# Editing a minibinder against a bacterial polymer-forming cytoskeletal protein

An exposed beta strand poses a chemical problem: its backbone already hydrogen-bonds to water, so a binder must replace those bonds while accommodating the side chains alongside. The site on this target, a bacterial polymer-forming cytoskeletal protein, combined strands and loops bearing both hydrophobic and charged groups.

Target sequence: MLGKSKSTAPASTVETQTAKIGTIIGPGAVFKGDITAPEAIRIDGTLTGNCDCKGNLILGTEGQIKGNIKAQNVILSGKVVGDVDSSGKLELLSTGKLSGNITARSLVIDEDAFFDGRCAMVTNHAAALEIEEEEEPAAADKTDGKASADKY

Starting minibinder, 64 residues: SNNYMNFKLKYLRMELDEKENTLTLFVKAKSDKVEKARQFLRGIIEEAKQEYPDIEIKMDIEDD

Backbone model:
């Protein structure tokens, strides 16, 4: 029968909405450099560099990113080598592979997905938690060396 | 660190809800990975408590 769910075949899926997607890297494309986009990014090819997206980032099954990702929501079906900073939800689907660190407010890793790295569940302002590893605010309470504690 | 993962899980879901001051953690893992999964979640909890000492933890680890 024709009509009801036909919307799929007709209107040719891409006729208009490519204008709302800020960036598309198609299969087989190879880009080297950083991408900054104000809208959604869809990657089905290879990107070597960082991706900073104000919207959502979708990495297709054939997609590969070597570099860091910053976006709102992130859906990974392909391979990432680098860190992912999601201000919302990161979902690593069954075909997805991620080597690197995750910072997200919500994280889902599906069965068969591969993840190798550290994960932190923090708010945007709490992203400074990694700072402690550089400048340890020693609990140097005494501050003053009057204490003759130089025993070896 | 305990928040590092280099092993497979059956399923992982984690969510930080600032409004409810709650960290929800769910893992499904095979028996031989349950302890590693627990160590991973413990690291997540420890880091979250550094920022929110009174955060409520809801954790469920399912042995598959």
């Amino acid at each position: 029968m024709l009509g009801k769910s036909k919307s799929t075949a007709p209107a040719s899926t891409v006729e208009t909405q490519t204008a709302k997607i800020g960036t598309i890297i198609g299969p087989g494309a190879v880009f080297k450099g950083d991408i900054t986009a104000p809208e959604a990014i869809r990657i089905d090819g290879t990107l070597t560099g960082n991706c900073d997206c104000k919207g959502n980032l979708i990495l297709g099954t054939e997609g590969q990113i070597k570099g860091n990702i910053k976006a709102q929501n992130v859906i990974l079906s392909g391979k990432v080598v680098g860190d992912v900073d999601s201000s919302g939800k990161l979902e690593l689907l069954s075909t997805g592979k991620l080597s690197g660190n995750i910072t997200a407010r919500s994280l889902v890793i599906d069965e068969d997905a591969f993840f190798d790295g550290r994960c932190a569940m923090v708010t945007n302002h709490a992203a400074a938690l990694e700072i402690e590893e550089e400048e340890e605010p020693a609990a140097a309470d005494k501050t003053d060396g009057k204490a003759s504690a130089d025993k070896y | 660190s305990n928040n590092y993962m280099n092993f497979k899980l059956k399923y992982l879901r984690m969510e930080l809800d600032e409004k409810e001051n709650t960290l929800t953690l769910f893992v499904k893992a095979k028996s031989d990975k349950v302890e590693k999964a627990r160590q991973f979640l413990r690291g997540i909890i420890e880091e979250a408590k550094q920022e929110y000492p009174d955060i409520e933890i809801k954790m469920d680890i399912e042995d598959d």

The binder's first strand paired with the target's backbone from Arg105 to Glu111, while its N-terminal loop bonded to target Gly117 and Cys119. All structures and binding outcomes here were computed rather than measured. Each variant was made from the best design so far, called the reference, and compared with it.

Variant 1. With alanine 48 changed to threonine in the binder's first helix, predicted affinity rose. Alanine had made no lasting contact, whereas threonine grazed target Met121, perhaps filling a little spare room. Binder Leu16 lost its contact with target Val122. This variant became the reference.

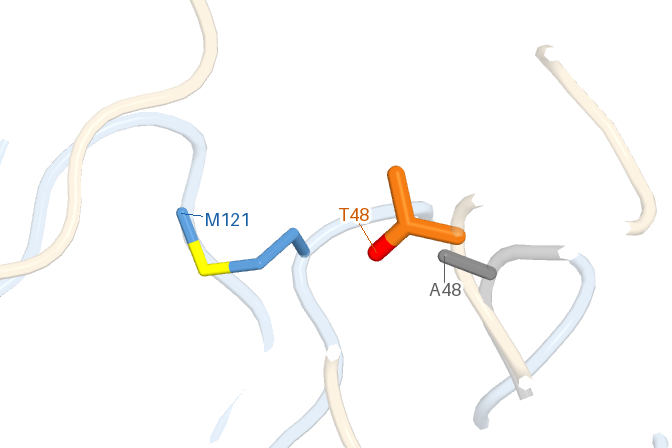
Alanine 48 to threonine beside target Met121, with the old side chain gray, the new one orange and the target blue. Dashes in these pictures mark polar contacts in a single prediction; the text counts only contacts that most of the models share.

Variant 2. With tyrosine 4 to histidine and glutamine 50 to tyrosine, the modelled hold was about as firm as the reference's. In the loop, histidine preserved tyrosine's hydrogen bond to target Asp116 and its packing against Gly117 and Arg118, adding a bond to the Gly117 backbone. Neither residue at helix position 50 engaged the target. The edits were not kept.

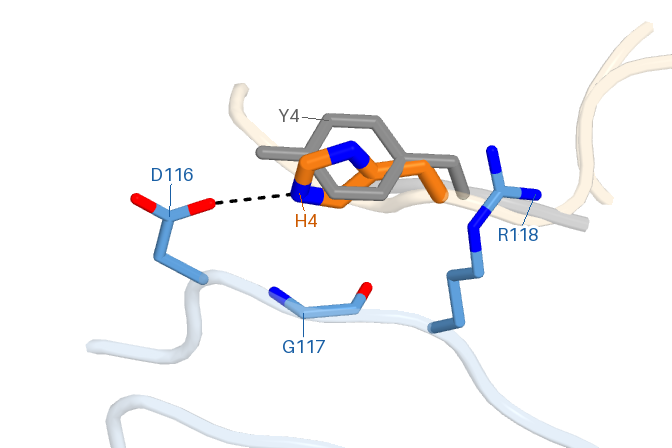
Tyrosine 4 to histidine, with target Asp116, Gly117 and Arg118.

Variant 3. Predicted binding after lysine 10 to asparagine and leucine 23 to tryptophan was far worse. In the reference, Lys10 had paired with the backbone of target Glu111, and Leu23, on the second strand, had rested against target Met121. The variant could not be placed reliably. Tryptophan may have been too bulky, but neither edit was tested alone.

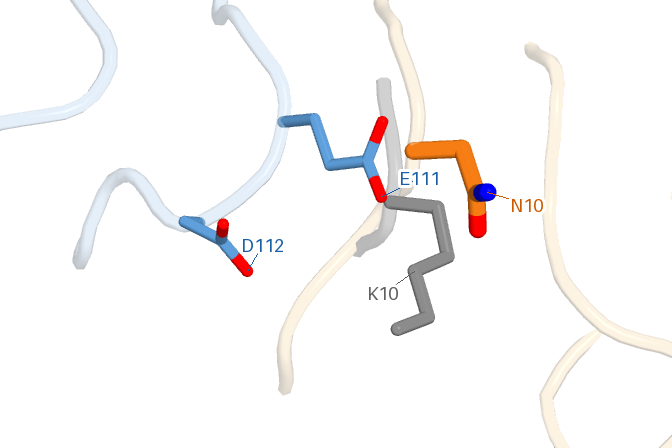
Lysine 10 to asparagine, with target Glu111 and Asp112.

Variant 4. With asparagine 3 to leucine and threonine 48 to tryptophan, computed affinity fell steeply. Binder Asn3 had hydrogen-bonded to the backbone of target Cys119, and Thr48 had brushed target Met121. No dependable complex emerged, so the cause could have been lost polarity in the loop, added bulk on the helix, or both.

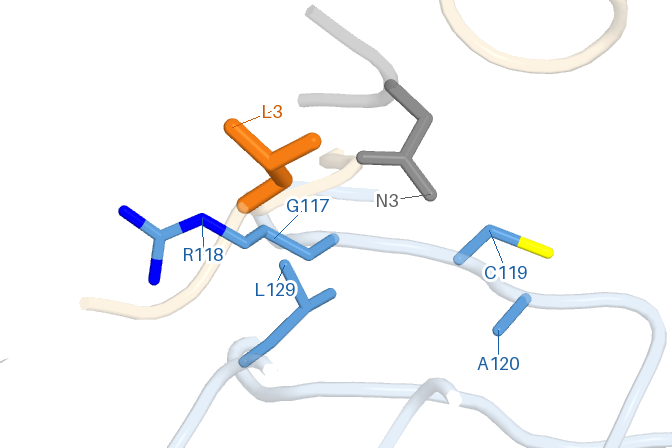
Asparagine 3 to leucine, overlaid on the reference near target Arg118, Cys119 and Ala120.

Variant 5. Asparagine 3 to phenylalanine gave a much looser predicted hold. The hydrogen bonds to target Cys119 disappeared, and the ring found no lasting contact in their place. This suggested that a small polar side chain helped seat the loop against the target's backbone.

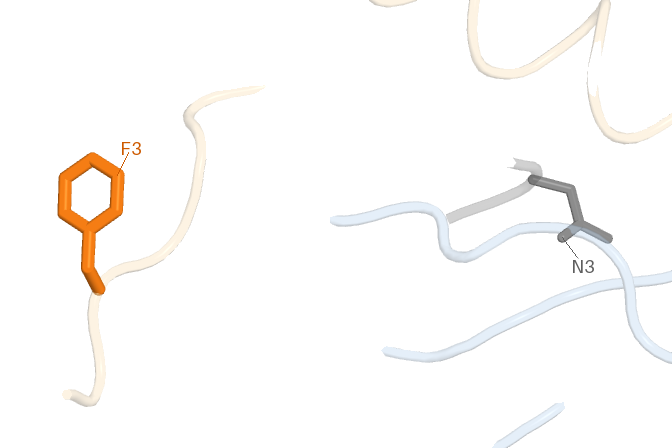
Asparagine 3 to phenylalanine, with no target residue near enough to draw.

Variant 6. Modelled binding after tyrosine 11 to phenylalanine was far worse. On the first strand, tyrosine had lain against target Val108 and Asp110, whereas the variant's placement was uncertain. Only a hydroxyl had been removed. It may have suited the polar surroundings of Asp110, but the contacts did not explain so large a loss.

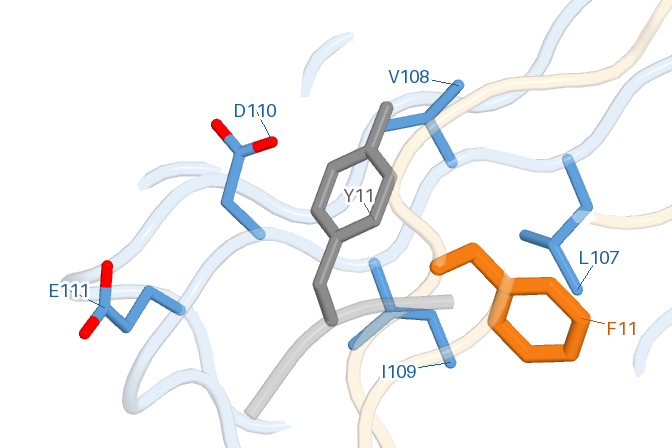
Tyrosine 11 to phenylalanine, overlaid on the reference near target Val108 and Asp110.

Variant 7. With glutamate 18 changed to lysine, predicted affinity stayed about where it was. This loop glutamate had only skimmed target Arg105. Lysine packed against it but brought two positive charges together, effects that may have cancelled. The reference kept its glutamate.

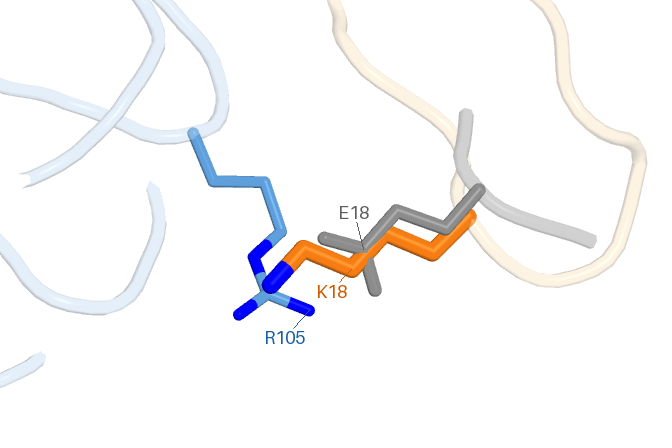
Glutamate 18 to lysine, with target Arg105.

Variant 8. Phenylalanine 7 to leucine with phenylalanine 40 to threonine loosened the computed hold greatly. Leu7 gained a faint loop contact with target Phe115, but Thr40 lost the ring's packing against target Cys119. The binder shifted, and Cys119 also lost its contact with binder Ile44 and its backbone pairing with Asn3. New packing by binder Asn3 and Leu16 apparently did not compensate. The helix may have needed its large hydrophobic residue, though the edits were not separated.

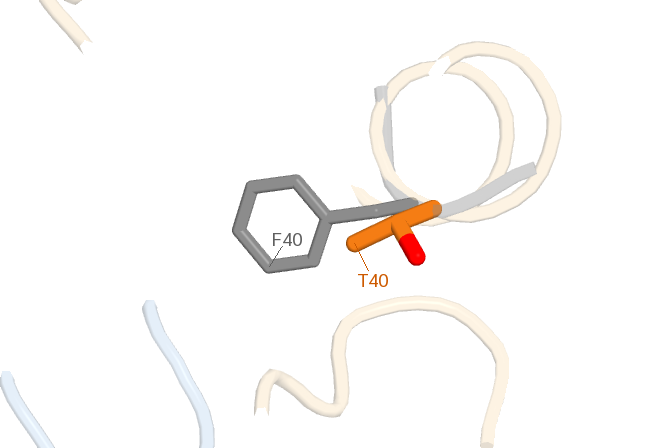
Phenylalanine 40 to threonine, with no target residue near enough to draw.

Variant 9. Binding after tyrosine 11 to leucine and leucine 12 to asparagine was predicted to be much worse. Binder Tyr11 had covered target Val108 and Asp110, while Leu12 had met target Ile109 through both backbone and side chain. No trustworthy arrangement was found. Losing a ring and making its neighbour polar plausibly undermined the strand's packing.

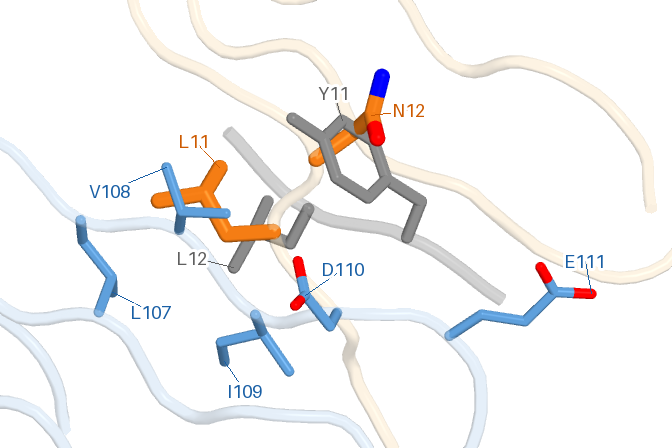
Tyrosine 11 to leucine and leucine 12 to asparagine, overlaid on the reference near target Leu107 through Glu111.

Variant 10. With leucine 16 changed to tyrosine, expected affinity dropped sharply. The strand kept its backbone bond to target Arg105, but the ring lay against target Arg105 and Thr123 instead of Met121. Binder Glu51 and Tyr52 also left target Val122. These hydrophobic losses seemingly outweighed new contacts from binder Tyr52 to target Thr123 and from Leu12 to target Leu107.

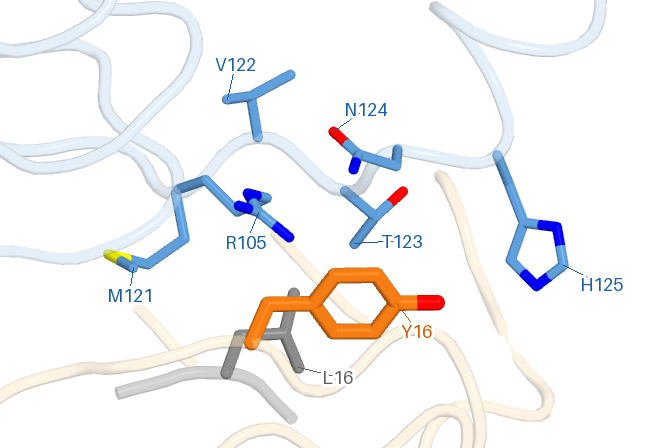
Leucine 16 to tyrosine, with target Arg105 and Met121 through His125.

Variant 11. Judged against the reference, leucine 23 to alanine with isoleucine 44 to leucine gave a far looser predicted hold. Alanine scarcely reached target Met121, where leucine had packed. On the helix, residue 44 moved from target Cys119 to Ala120 and Met121. Either change could have spoiled the hydrophobic fit, even though binder Leu12 gained contact with target Leu107.

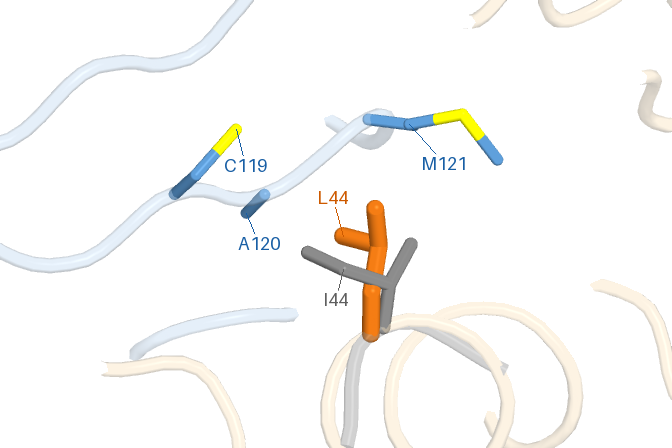
Isoleucine 44 to leucine, with target Cys119, Ala120 and Met121.

Variant 12. Computed binding after asparagine 6 to glutamate was far worse. Asparagine had lightly touched target Phe115 and Asp116, and glutamate held neither. The binder shifted, breaking the hydrogen bonds from Asn3 to target Cys119 and from Tyr4 to target Asp116. Repulsion from Asp116 may have displaced the loop, allowing a minor contact position to disturb its neighbours.

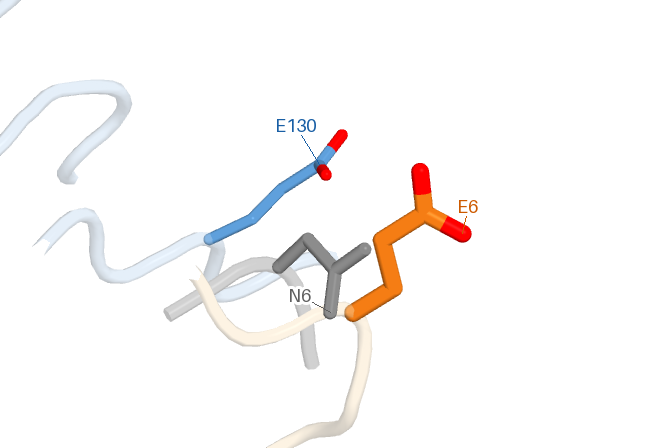
Asparagine 6 to glutamate, with target Glu130.

Variant 13. With asparagine 3 and tyrosine 11 both changed to valine, predicted affinity fell a long way. The original residues had bonded to target Cys119 and packed against target Val108 and Asp110, respectively. The new contacts could not be established, but the loss agreed with the single edits at both positions.

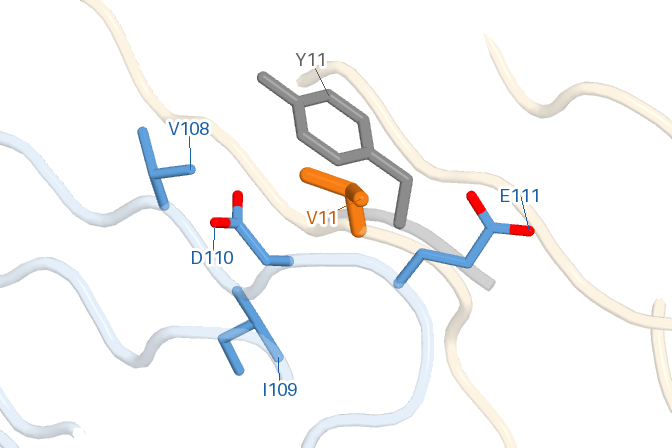
Tyrosine 11 to valine, overlaid on the reference near target Val108 through Glu111.

Variant 14. Methionine 14 to glutamine left the modelled hold far looser. From the first strand, methionine had paired with the backbone of target Leu107 and nestled against Leu107 and Met121. The variant had no reliable placement. Glutamine is similar in length, so the likely cost was burying a polar amide among hydrophobic groups.

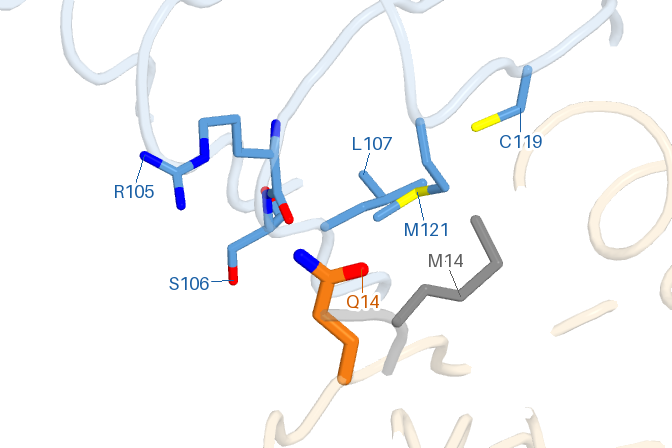
Methionine 14 to glutamine, overlaid on the reference near target Leu107, Cys119 and Met121.

Variant 15. Predicted binding after threonine 48 to tyrosine was much worse. Threonine had just reached target Met121, while the complex with tyrosine was too uncertain to interpret. Together with the earlier tryptophan variant, this suggested room on the helix for a small side chain but not an aromatic ring.

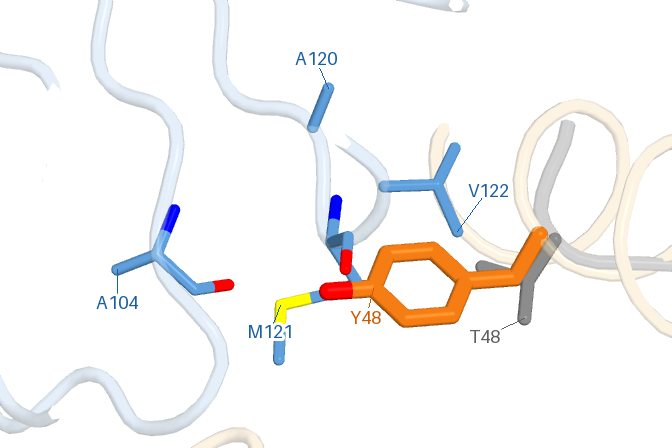
Threonine 48 to tyrosine, overlaid on the reference near target Ala120, Met121 and Val122.

Variant 16. With leucine 9 to asparagine and methionine 14 to glutamate, computed affinity plunged. Loop residue Leu9 had made no persistent contact, whereas Met14 had packed against target Leu107 and Met121. No credible complex resulted. A charge probably suited that patch poorly, as glutamine's amide seemed to, although the loop edit may have contributed.

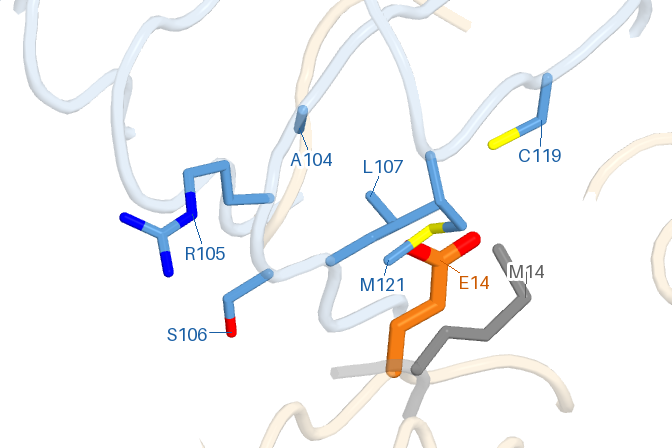
Methionine 14 to glutamate, overlaid on the reference near target Leu107, Cys119 and Met121.

Variant 17. Leucine 9 to valine with glutamate 15 to aspartate gave a firmer predicted hold. Unlike leucine, valine lightly touched target Ile109 and Glu111. On the strand, glutamate had skimmed target Arg105, Ser106 and Met121, whereas the shorter aspartate hydrogen-bonded to Ser106. Binder Leu12 gained packing against target Leu107, and Tyr52 lost contact with target Val122. The new bond may have helped, but neither edit could be credited alone. Both were kept.

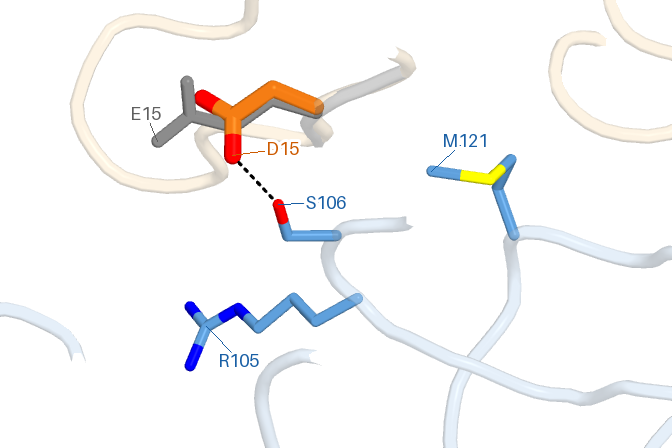
Glutamate 15 to aspartate, with target Arg105, Ser106 and Met121.

The best design was variant 17, carrying leucine 9 to valine, glutamate 15 to aspartate and alanine 48 to threonine. Its interface was modelled with confidence, and its predicted binding was far better than the starting design's.

Final sequence: SNNYMNFKVKYLRMDLDEKENTLTLFVKAKSDKVEKARQFLRGIIEETKQEYPDIEIKMDIEDD

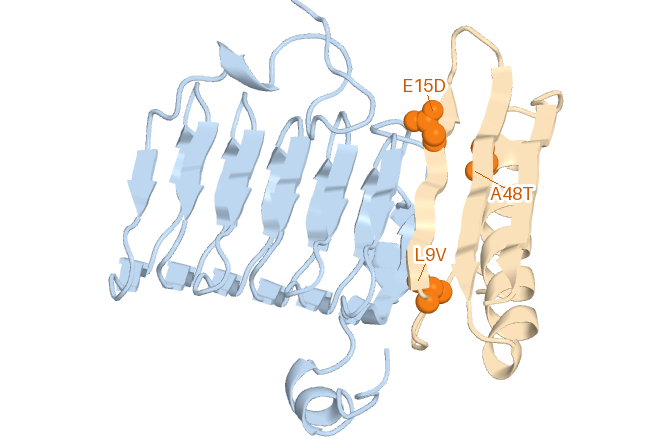
The final complex, with the target pale blue, the binder pale orange and side chains that differ from the start as orange spheres.

The predictions favored a binder that satisfied the target's backbone along two stretches. Binder Lys10, Leu12, Met14 and Leu16 paired with target Glu111, Ile109, Leu107 and Arg105, while binder Asn3 and Met5 paired with target Cys119 and Gly117. Around these bonds, the models favored hydrophobic side chains at binder positions 12, 14, 16, 23, 40 and 44, covering target Leu107, Ile109, Cys119 and Met121, although only positions 14 and 16 were tested singly.

Elsewhere on the binder, the predictions preferred asparagine at 3 and 6, tyrosine at 11, threonine at 48, and valine at 9 together with aspartate at 15. Histidine at 4 and lysine at 18 appeared to be tolerated. The changes they disfavored were polar groups at 14, a negative charge at 6, removal of the hydroxyl at 11, and aromatic rings at 3, 16 or 48.